Student: The target is cytochrome c from Gilvimarinus, with this sequence: MLFLALALFALAGCEPSTSDADAGPVDPVAMGAKKARACIGCHGPKGVSRVASYPSLAGLDEDYMVEQLQLFKSQQRQNPMMNAMAVNLSETDMQHLAAYFAAQPSPGGDR

The starting minibinder has this sequence: SFDYERFERELRRRFAEGGRGLSELFRRLRRELRRHGDLDIARALRNTIDLLEEDPADAELRSSFFIHYRHFQREVEAAQ

Predicted starting complex, target first:
């Protein structure tokens, strides 16, 4: 019993974790933080806007944000500046941006 | 009076030459942005300049700067 438990524990615990420790660019929030620097000039630090023309992004639903970025890129949602900003975003970029902003605390109020 | 197309060409040239003289161009652009402080894009562009001065080699931030710059130009021209 003791030897079987140790063998199962050792085999199950070691192998799967080595392939997903493939470092730096697979941290979606950290990658999103880097990419978000292009966004925060308008949308504010951490996605909290103080400007009525630019909505806050902080705390938005992750899947909703990916969908909106896709709609901007395909021009199904029209906004000339956001269409230009979205044109070169990959699907991975959108996922990383959405992960980053979803992780930020929502601003108070109706932003 | 501010020649946005010529100024953009000079900015792009300075970036291509490694950024020499960008501080002077950004000072001139900040002066133009202050003249249009009522435009939300003017403040957004100033924030982007601040970020770009901290990391002038960031190509994505530079690309964003020019998108914002052209939007600022369009808003100024629409207001005239």
């Amino acid at each position: 019993m003791l030897f079987l438990a140790l063998a199962l524990f050792a085999l199950a615990g070691c192998e799967p974790s080595t392939s997903d420790a493939d470092a730096g660019p697979v941290d979606p929030v950290a990658m999103g933080a880097k990419k978000a620097r292009a966004c925060i000039g308008c949308h504010g630090p951490k996605g909290v806007s103080r400007v009525a023309s630019y909505p806050s992004l902080a705390g938005l639903d992750e899947d909703y944000m990916v969908e909106q970025l896709q709609l901007f890129k395909s021009q199904q949602r029209q906004n000339p500046m956001m269409n230009a900003m979205a044109v070169n975003l990959s699907e991975t970029d959108m996922q990383h941006l959405a992960a980053y902003f979803a992780a930020q605390p929502s601003p108070g109020g109706d932003r | 009076s501010f020649d946005y197309e010529r100024f953009e060409r000079e900015l792009r040239r300075r970036f291509a030459e490694g950024g020499r003289g960008l501080s002077e161009l950004f000072r001139r652009l900040r002066r133009e942005l202050r003249r249009h402080g009522d435009l939300d894009i003017a403040r957004a562009l100033r924030n982007t300049i601040d970020l770009l001065e901290e990391d002038p080699a960031d190509a994505e931030l530079r690309s964003s700067f020019f998108i914002h710059y052209r939007h600022f130009q369009r808003e100024v021209e629409a207001a005239q």

Tutor: Every structure and every gain, loss or unchanged result described here is computed rather than measured.

Student: The first variant is L51K. On helix 3 of the binder, L51 rests against the target's I40. What does lysine do there?

Tutor: It is predicted to be very harmful, and the binder no longer has a reliable placement on the target. A charged group is probably a poor substitute for leucine beside the nonpolar I40.

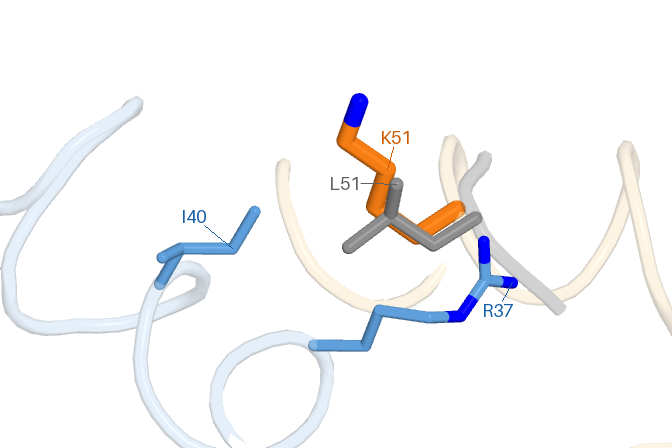
L51K near the target's R37 and I40, with the old side chain in gray, the new one in orange and target residues in blue. In every panel, a dashed line is a polar contact in that particular model; the text counts only contacts that most of the models share.

Student: What about S64M? The binder's S64, on helix 4, touches the target's A38 and M85 and hydrogen bonds to the backbone of A38.

Tutor: This replacement is predicted to weaken binding greatly compared with the start, and no convincing complex emerges. Methionine suits nonpolar neighbours in principle, but it may be too long for the space that serine occupies.

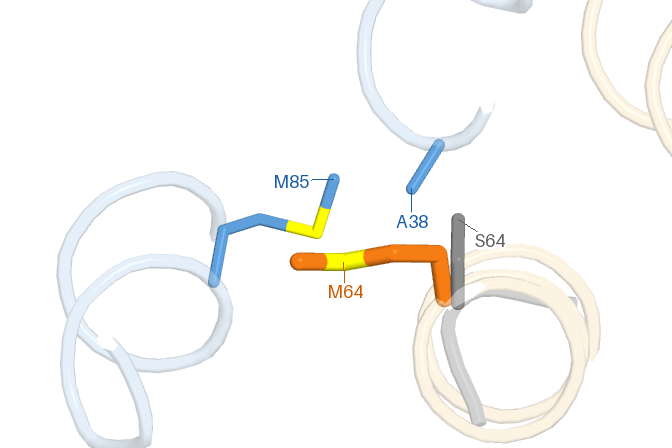
S64M beside the target's A38 and M85.

Student: Also on helix 4, I67 lies against the target's A84 and M85. How does I67F fare?

Tutor: It is expected to hurt badly. The modelled arrangement is too uncertain to give new contacts, though a rigid ring may fit this patch less well than a branched aliphatic chain.

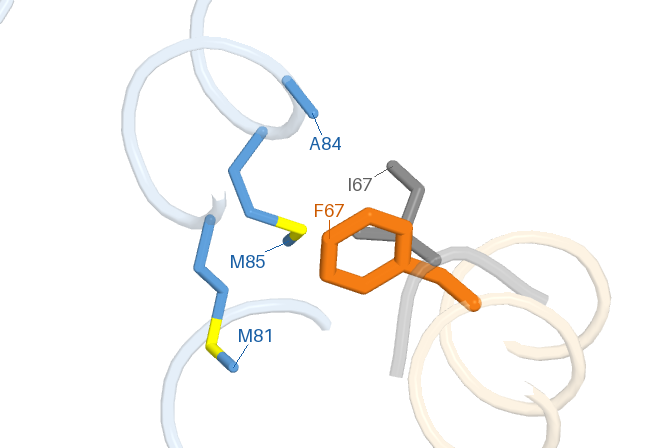
I67F with the target's M81, A84 and M85.

Student: The binder's D58, in the loop between helices 3 and 4, forms a salt bridge with the target's R37. What happens with D58E?

Tutor: It is predicted to be highly damaging, leaving the binder's position in doubt. The charge is the same, so perhaps the extra methylene misplaces the carboxylate, but the contacts do not explain so large an effect.

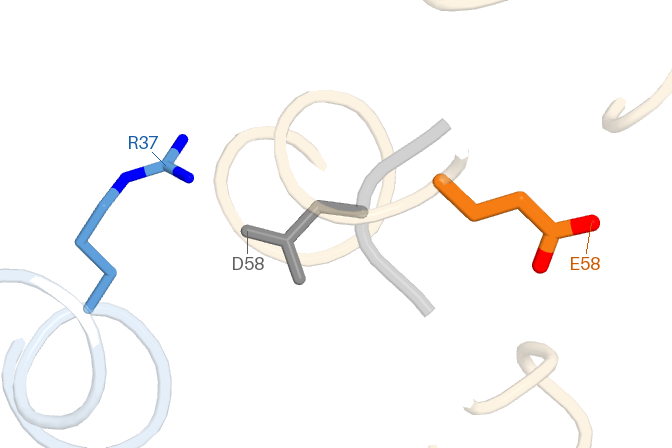
D58E laid onto the earlier design's pose, beside the target's R37.

Student: And D40L? On helix 3, D40 touches the target's V51, S53 and Y54, and hydrogen bonds to S53.

Tutor: Leucine is predicted to weaken binding sharply, with no dependable bound structure. Its side chain cannot form a hydrogen bond, which suggests that this target loop needs a polar partner.

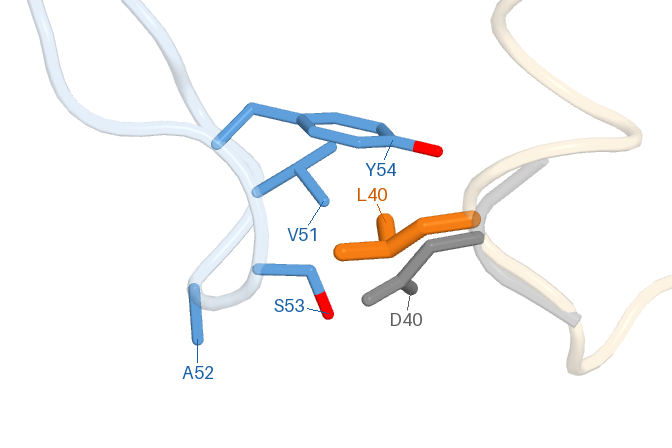
D40L laid onto the earlier design's pose, with the target's V51, A52, S53 and Y54.

Student: Next door, the binder's I41 contacts the target's M81. What does I41V do?

Tutor: It is predicted to be harmful, and how the variant would dock is unclear. Valine is one carbon smaller and may fall short of M81.

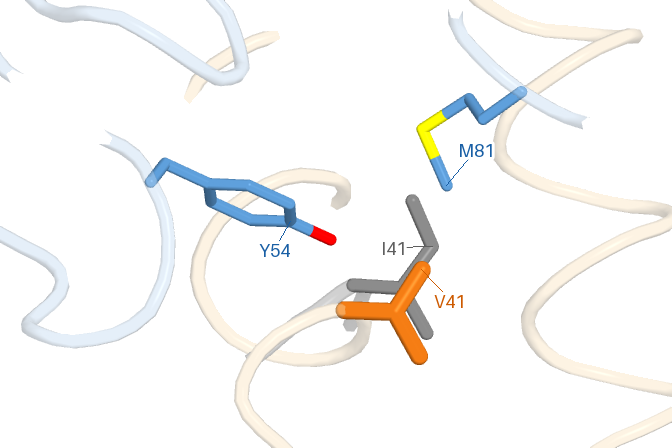
I41V near the target's Y54 and M81.

Student: A44, on the binder's helix 3, sits against the target's C42. What is the prediction for A44Q?

Tutor: Glutamine is expected to hurt a great deal. No trustworthy complex is modelled, possibly because the helix approaches the target too closely here to admit a long side chain.

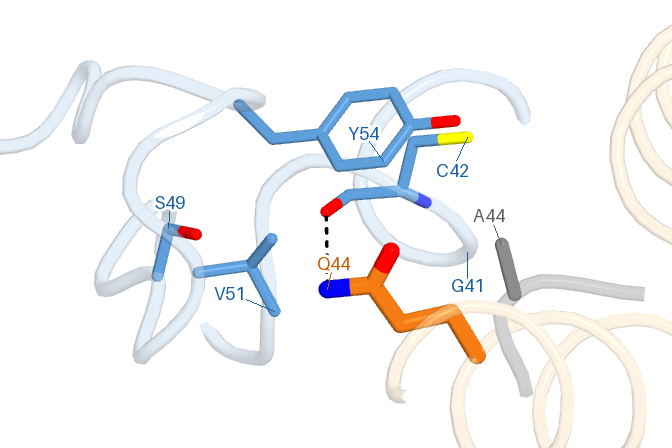
A44Q among the target's G41, C42, S49, V51 and Y54.

Student: S64I returns to the binder serine that meets the target's A38 and M85. How does isoleucine compare with it?

Tutor: It is predicted to be severely damaging, and the binder finds no clear seat. Isoleucine removes the hydroxyl and adds bulk near the backbone, either of which could contribute.

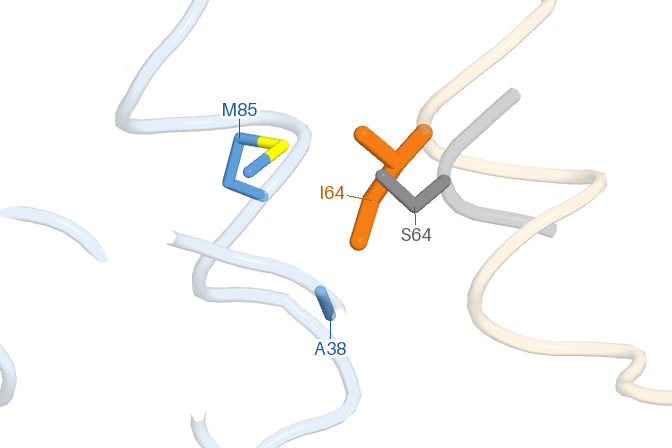
S64I beside the target's A38 and M85.

Student: What about S64V, facing those same two target residues?

Tutor: Valine is predicted to weaken binding relative to the start, though less drastically than isoleucine or methionine. Its placement is also unreliable, but the milder loss with a smaller side chain hints at limited room.

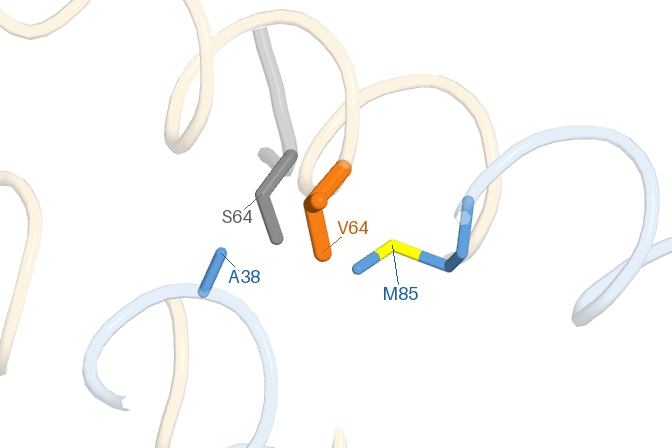
S64V with the target's A38 and M85.

Student: I41T puts threonine where the binder's isoleucine touches the target's M81. What follows?

Tutor: It is predicted to be very harmful, with no well-defined interface. Threonine is about the size of valine but polar, so the two variants suggest that both reach and nonpolar character matter beside M81.

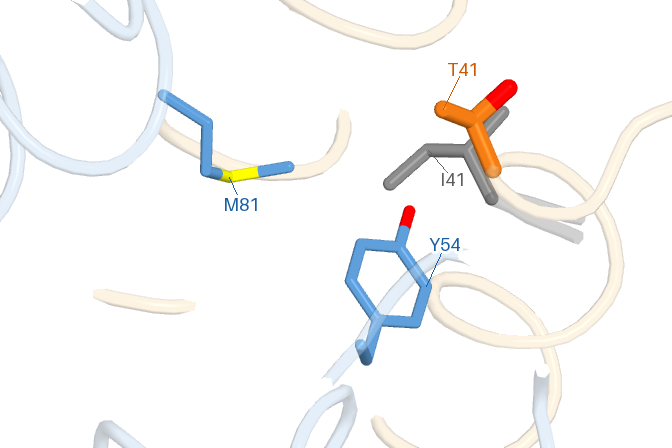
I41T near the target's Y54 and M81.

Student: How does S64Y do, with a ring replacing the serine next to the target's A38 and M85?

Tutor: It is expected to hurt severely, so the starting sequence remains the best design so far. The docking is again uncertain. All these replacements for serine are larger than it, making crowding a plausible shared cause.

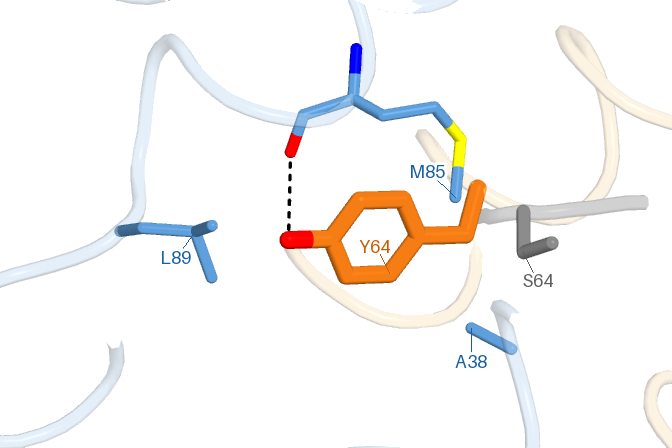
S64Y with the target's A38, M85 and L89.

Student: L51Y changes the binder leucine that rests on the target's I40. What does tyrosine do there?

Tutor: It is predicted to strengthen binding greatly, and this variant becomes the best design so far. Y51 keeps the contact with I40. Elsewhere, the binder's D58 now presses against the target's R37, and its E60 against the target's R37 and A38. The broad ring may cover I40 better and settle the nearby acidic residues onto the target.

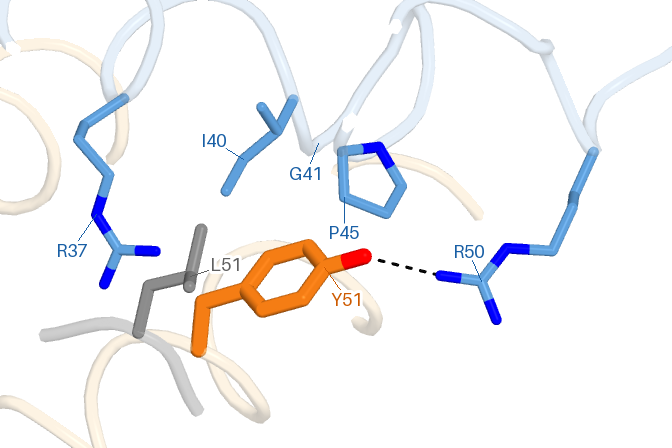
L51Y among the target's R37, I40, G41, P45 and R50.

Student: With that tyrosine carried forward and touching the target's I40, what does Y51V do?

Tutor: Valine is predicted to be harmful by comparison, so tyrosine stays. V51 touches the target's R37 and I40, and other contacts shift. The binder's I41 loses its contact with the target's M81 and a backbone hydrogen bond to Y54, while the binder's D58 no longer packs against R37. On helix 4, S64 regains a hydrogen bond to the target's A38 backbone, and I67 and H68 reach the target's M81 and M85, respectively. The smaller side chain may let the binder tilt into a less favorable position.

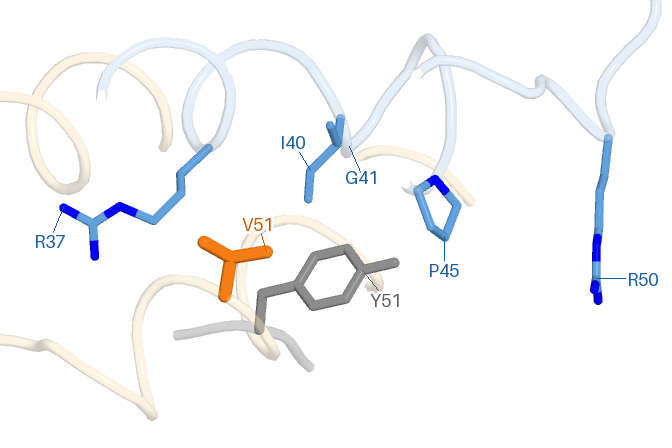
Y51V among the target's R37, I40, G41, P45 and R50.

Student: In the best design so far, D40 touches the target's V51 and Y54 and hydrogen bonds to its S53. What about D40K?

Tutor: The charge reversal is predicted to be highly damaging. K40 keeps only the contact with Y54. The binder's I41 also loses its backbone hydrogen bond to Y54, and its H68 trades the target's C42 for M85. Together with D40L, this points to the hydrogen bond between aspartate and S53 as a likely anchor.

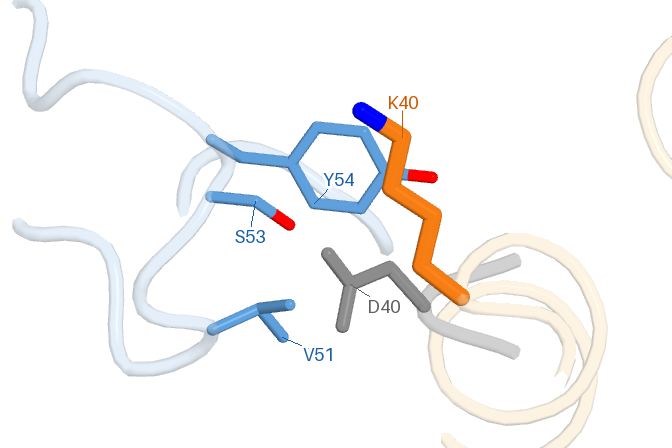
D40K beside the target's V51, S53 and Y54.

Student: The binder's H68, on helix 4, lies against the target's C42 and M81. How does H68I fare?

Tutor: It is predicted to be advantageous, and it joins L51Y in the best design so far. I68 keeps both contacts and adds the target's M85, although the binder's D40 and I41 lose their interactions with the target's Y54. A nonpolar side chain probably suits this cysteine and methionine patch better than a polar imidazole does.

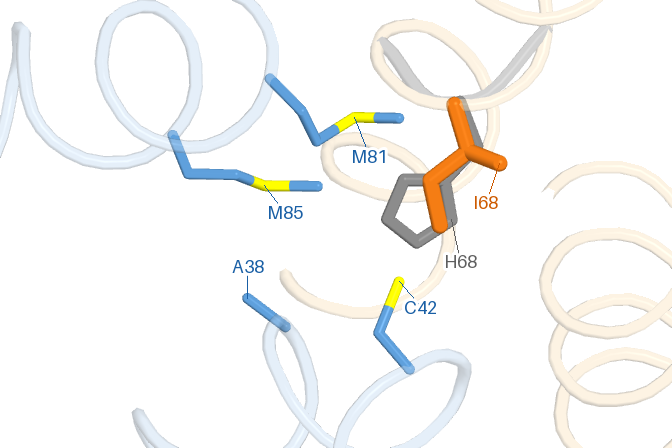
H68I with the target's A38, C42, M81 and M85.

Student: In that design, H71 on helix 4 touches the target's P80 and M81 and hydrogen bonds to the P80 backbone. What does H71F change?

Tutor: It is predicted to be tolerated, with about the same result, and histidine is retained. F71 touches P80, M81 and also the target's A84, but gives up the hydrogen bond. The added packing may roughly offset that loss.

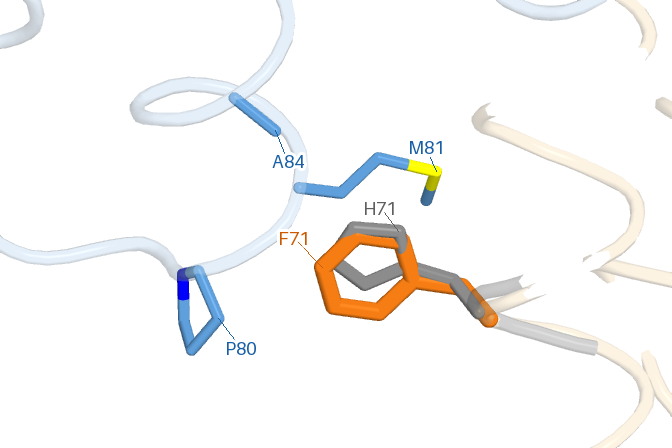
H71F beside the target's P80, M81 and A84.

Student: The binder's A44 now contacts the target's C42 and Y54. What happens with A44W?

Tutor: Tryptophan is predicted to weaken binding greatly, and no credible bound arrangement remains. As with glutamine, the likely problem is too much bulk where the two proteins come close.

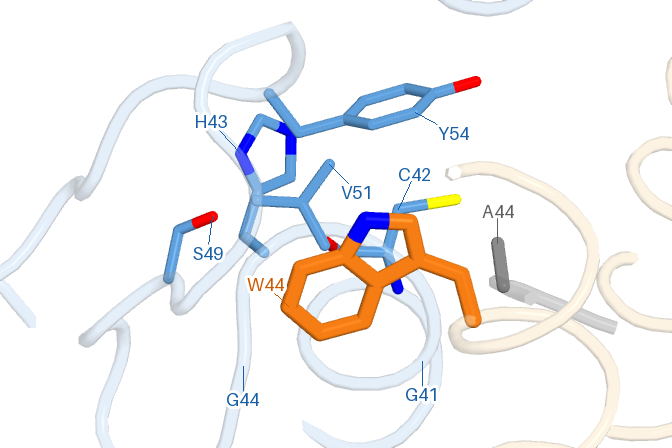
A44W among the target's G41, C42, H43, G44, S49, V51 and Y54.

Student: Which design is best overall?

Tutor: It is L51Y+H68I, which has a confidently modelled interface and is predicted to bind far better than the start. Its sequence is: SFDYERFERELRRRFAEGGRGLSELFRRLRRELRRHGDLDIARALRNTIDYLEEDPADAELRSSFFIIYRHFQREVEAAQ

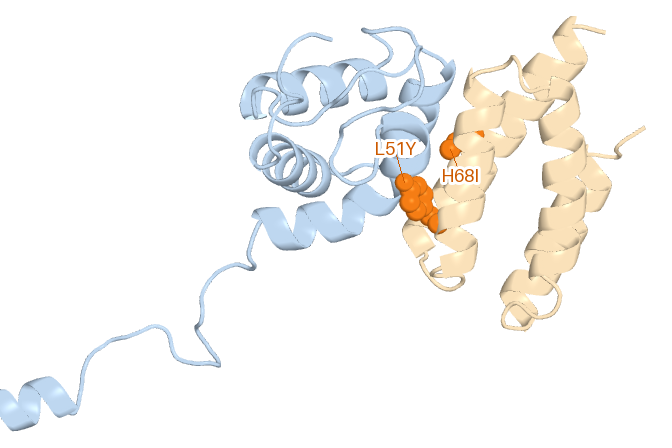
The whole final complex, with the target in pale blue, the binder in pale orange and the side chains changed by L51Y+H68I as orange spheres.

Student: What does this target want from a binder?

Tutor: The predictions favor well-fitted nonpolar contacts from helices 3 and 4. Binder position 51 does best with tyrosine, which in the final design lies against the target's I40 and P45. Isoleucines at binder positions 41, 67 and 68 cover the patch formed by the target's C42, M81, A84 and M85. Position 71, beside the target's P80, accepts histidine or phenylalanine.

They also favor small residues within that surface: the binder's A44 against the target's C42 and Y54, and its S64 against the target's A38 and M85. S64 lacks its original hydrogen bond in the final design, so its size may be what matters most.

Among the polar contacts, aspartate is preferred at binder position 40, hydrogen bonding to the target's S53, and at 58, pairing with the target's R37. The binder's D55 and E60 form salt bridges with the target's R37 and K35, respectively, and its N47 hydrogen bonds to the target's G41 backbone, though no variant tests these.

On the binder, the predictions argue against enlarging 44 or 64, placing valine or threonine at 41, putting phenylalanine at 67, using lysine or valine in place of tyrosine at 51, swapping D40 for leucine or lysine, and even lengthening D58 to glutamate.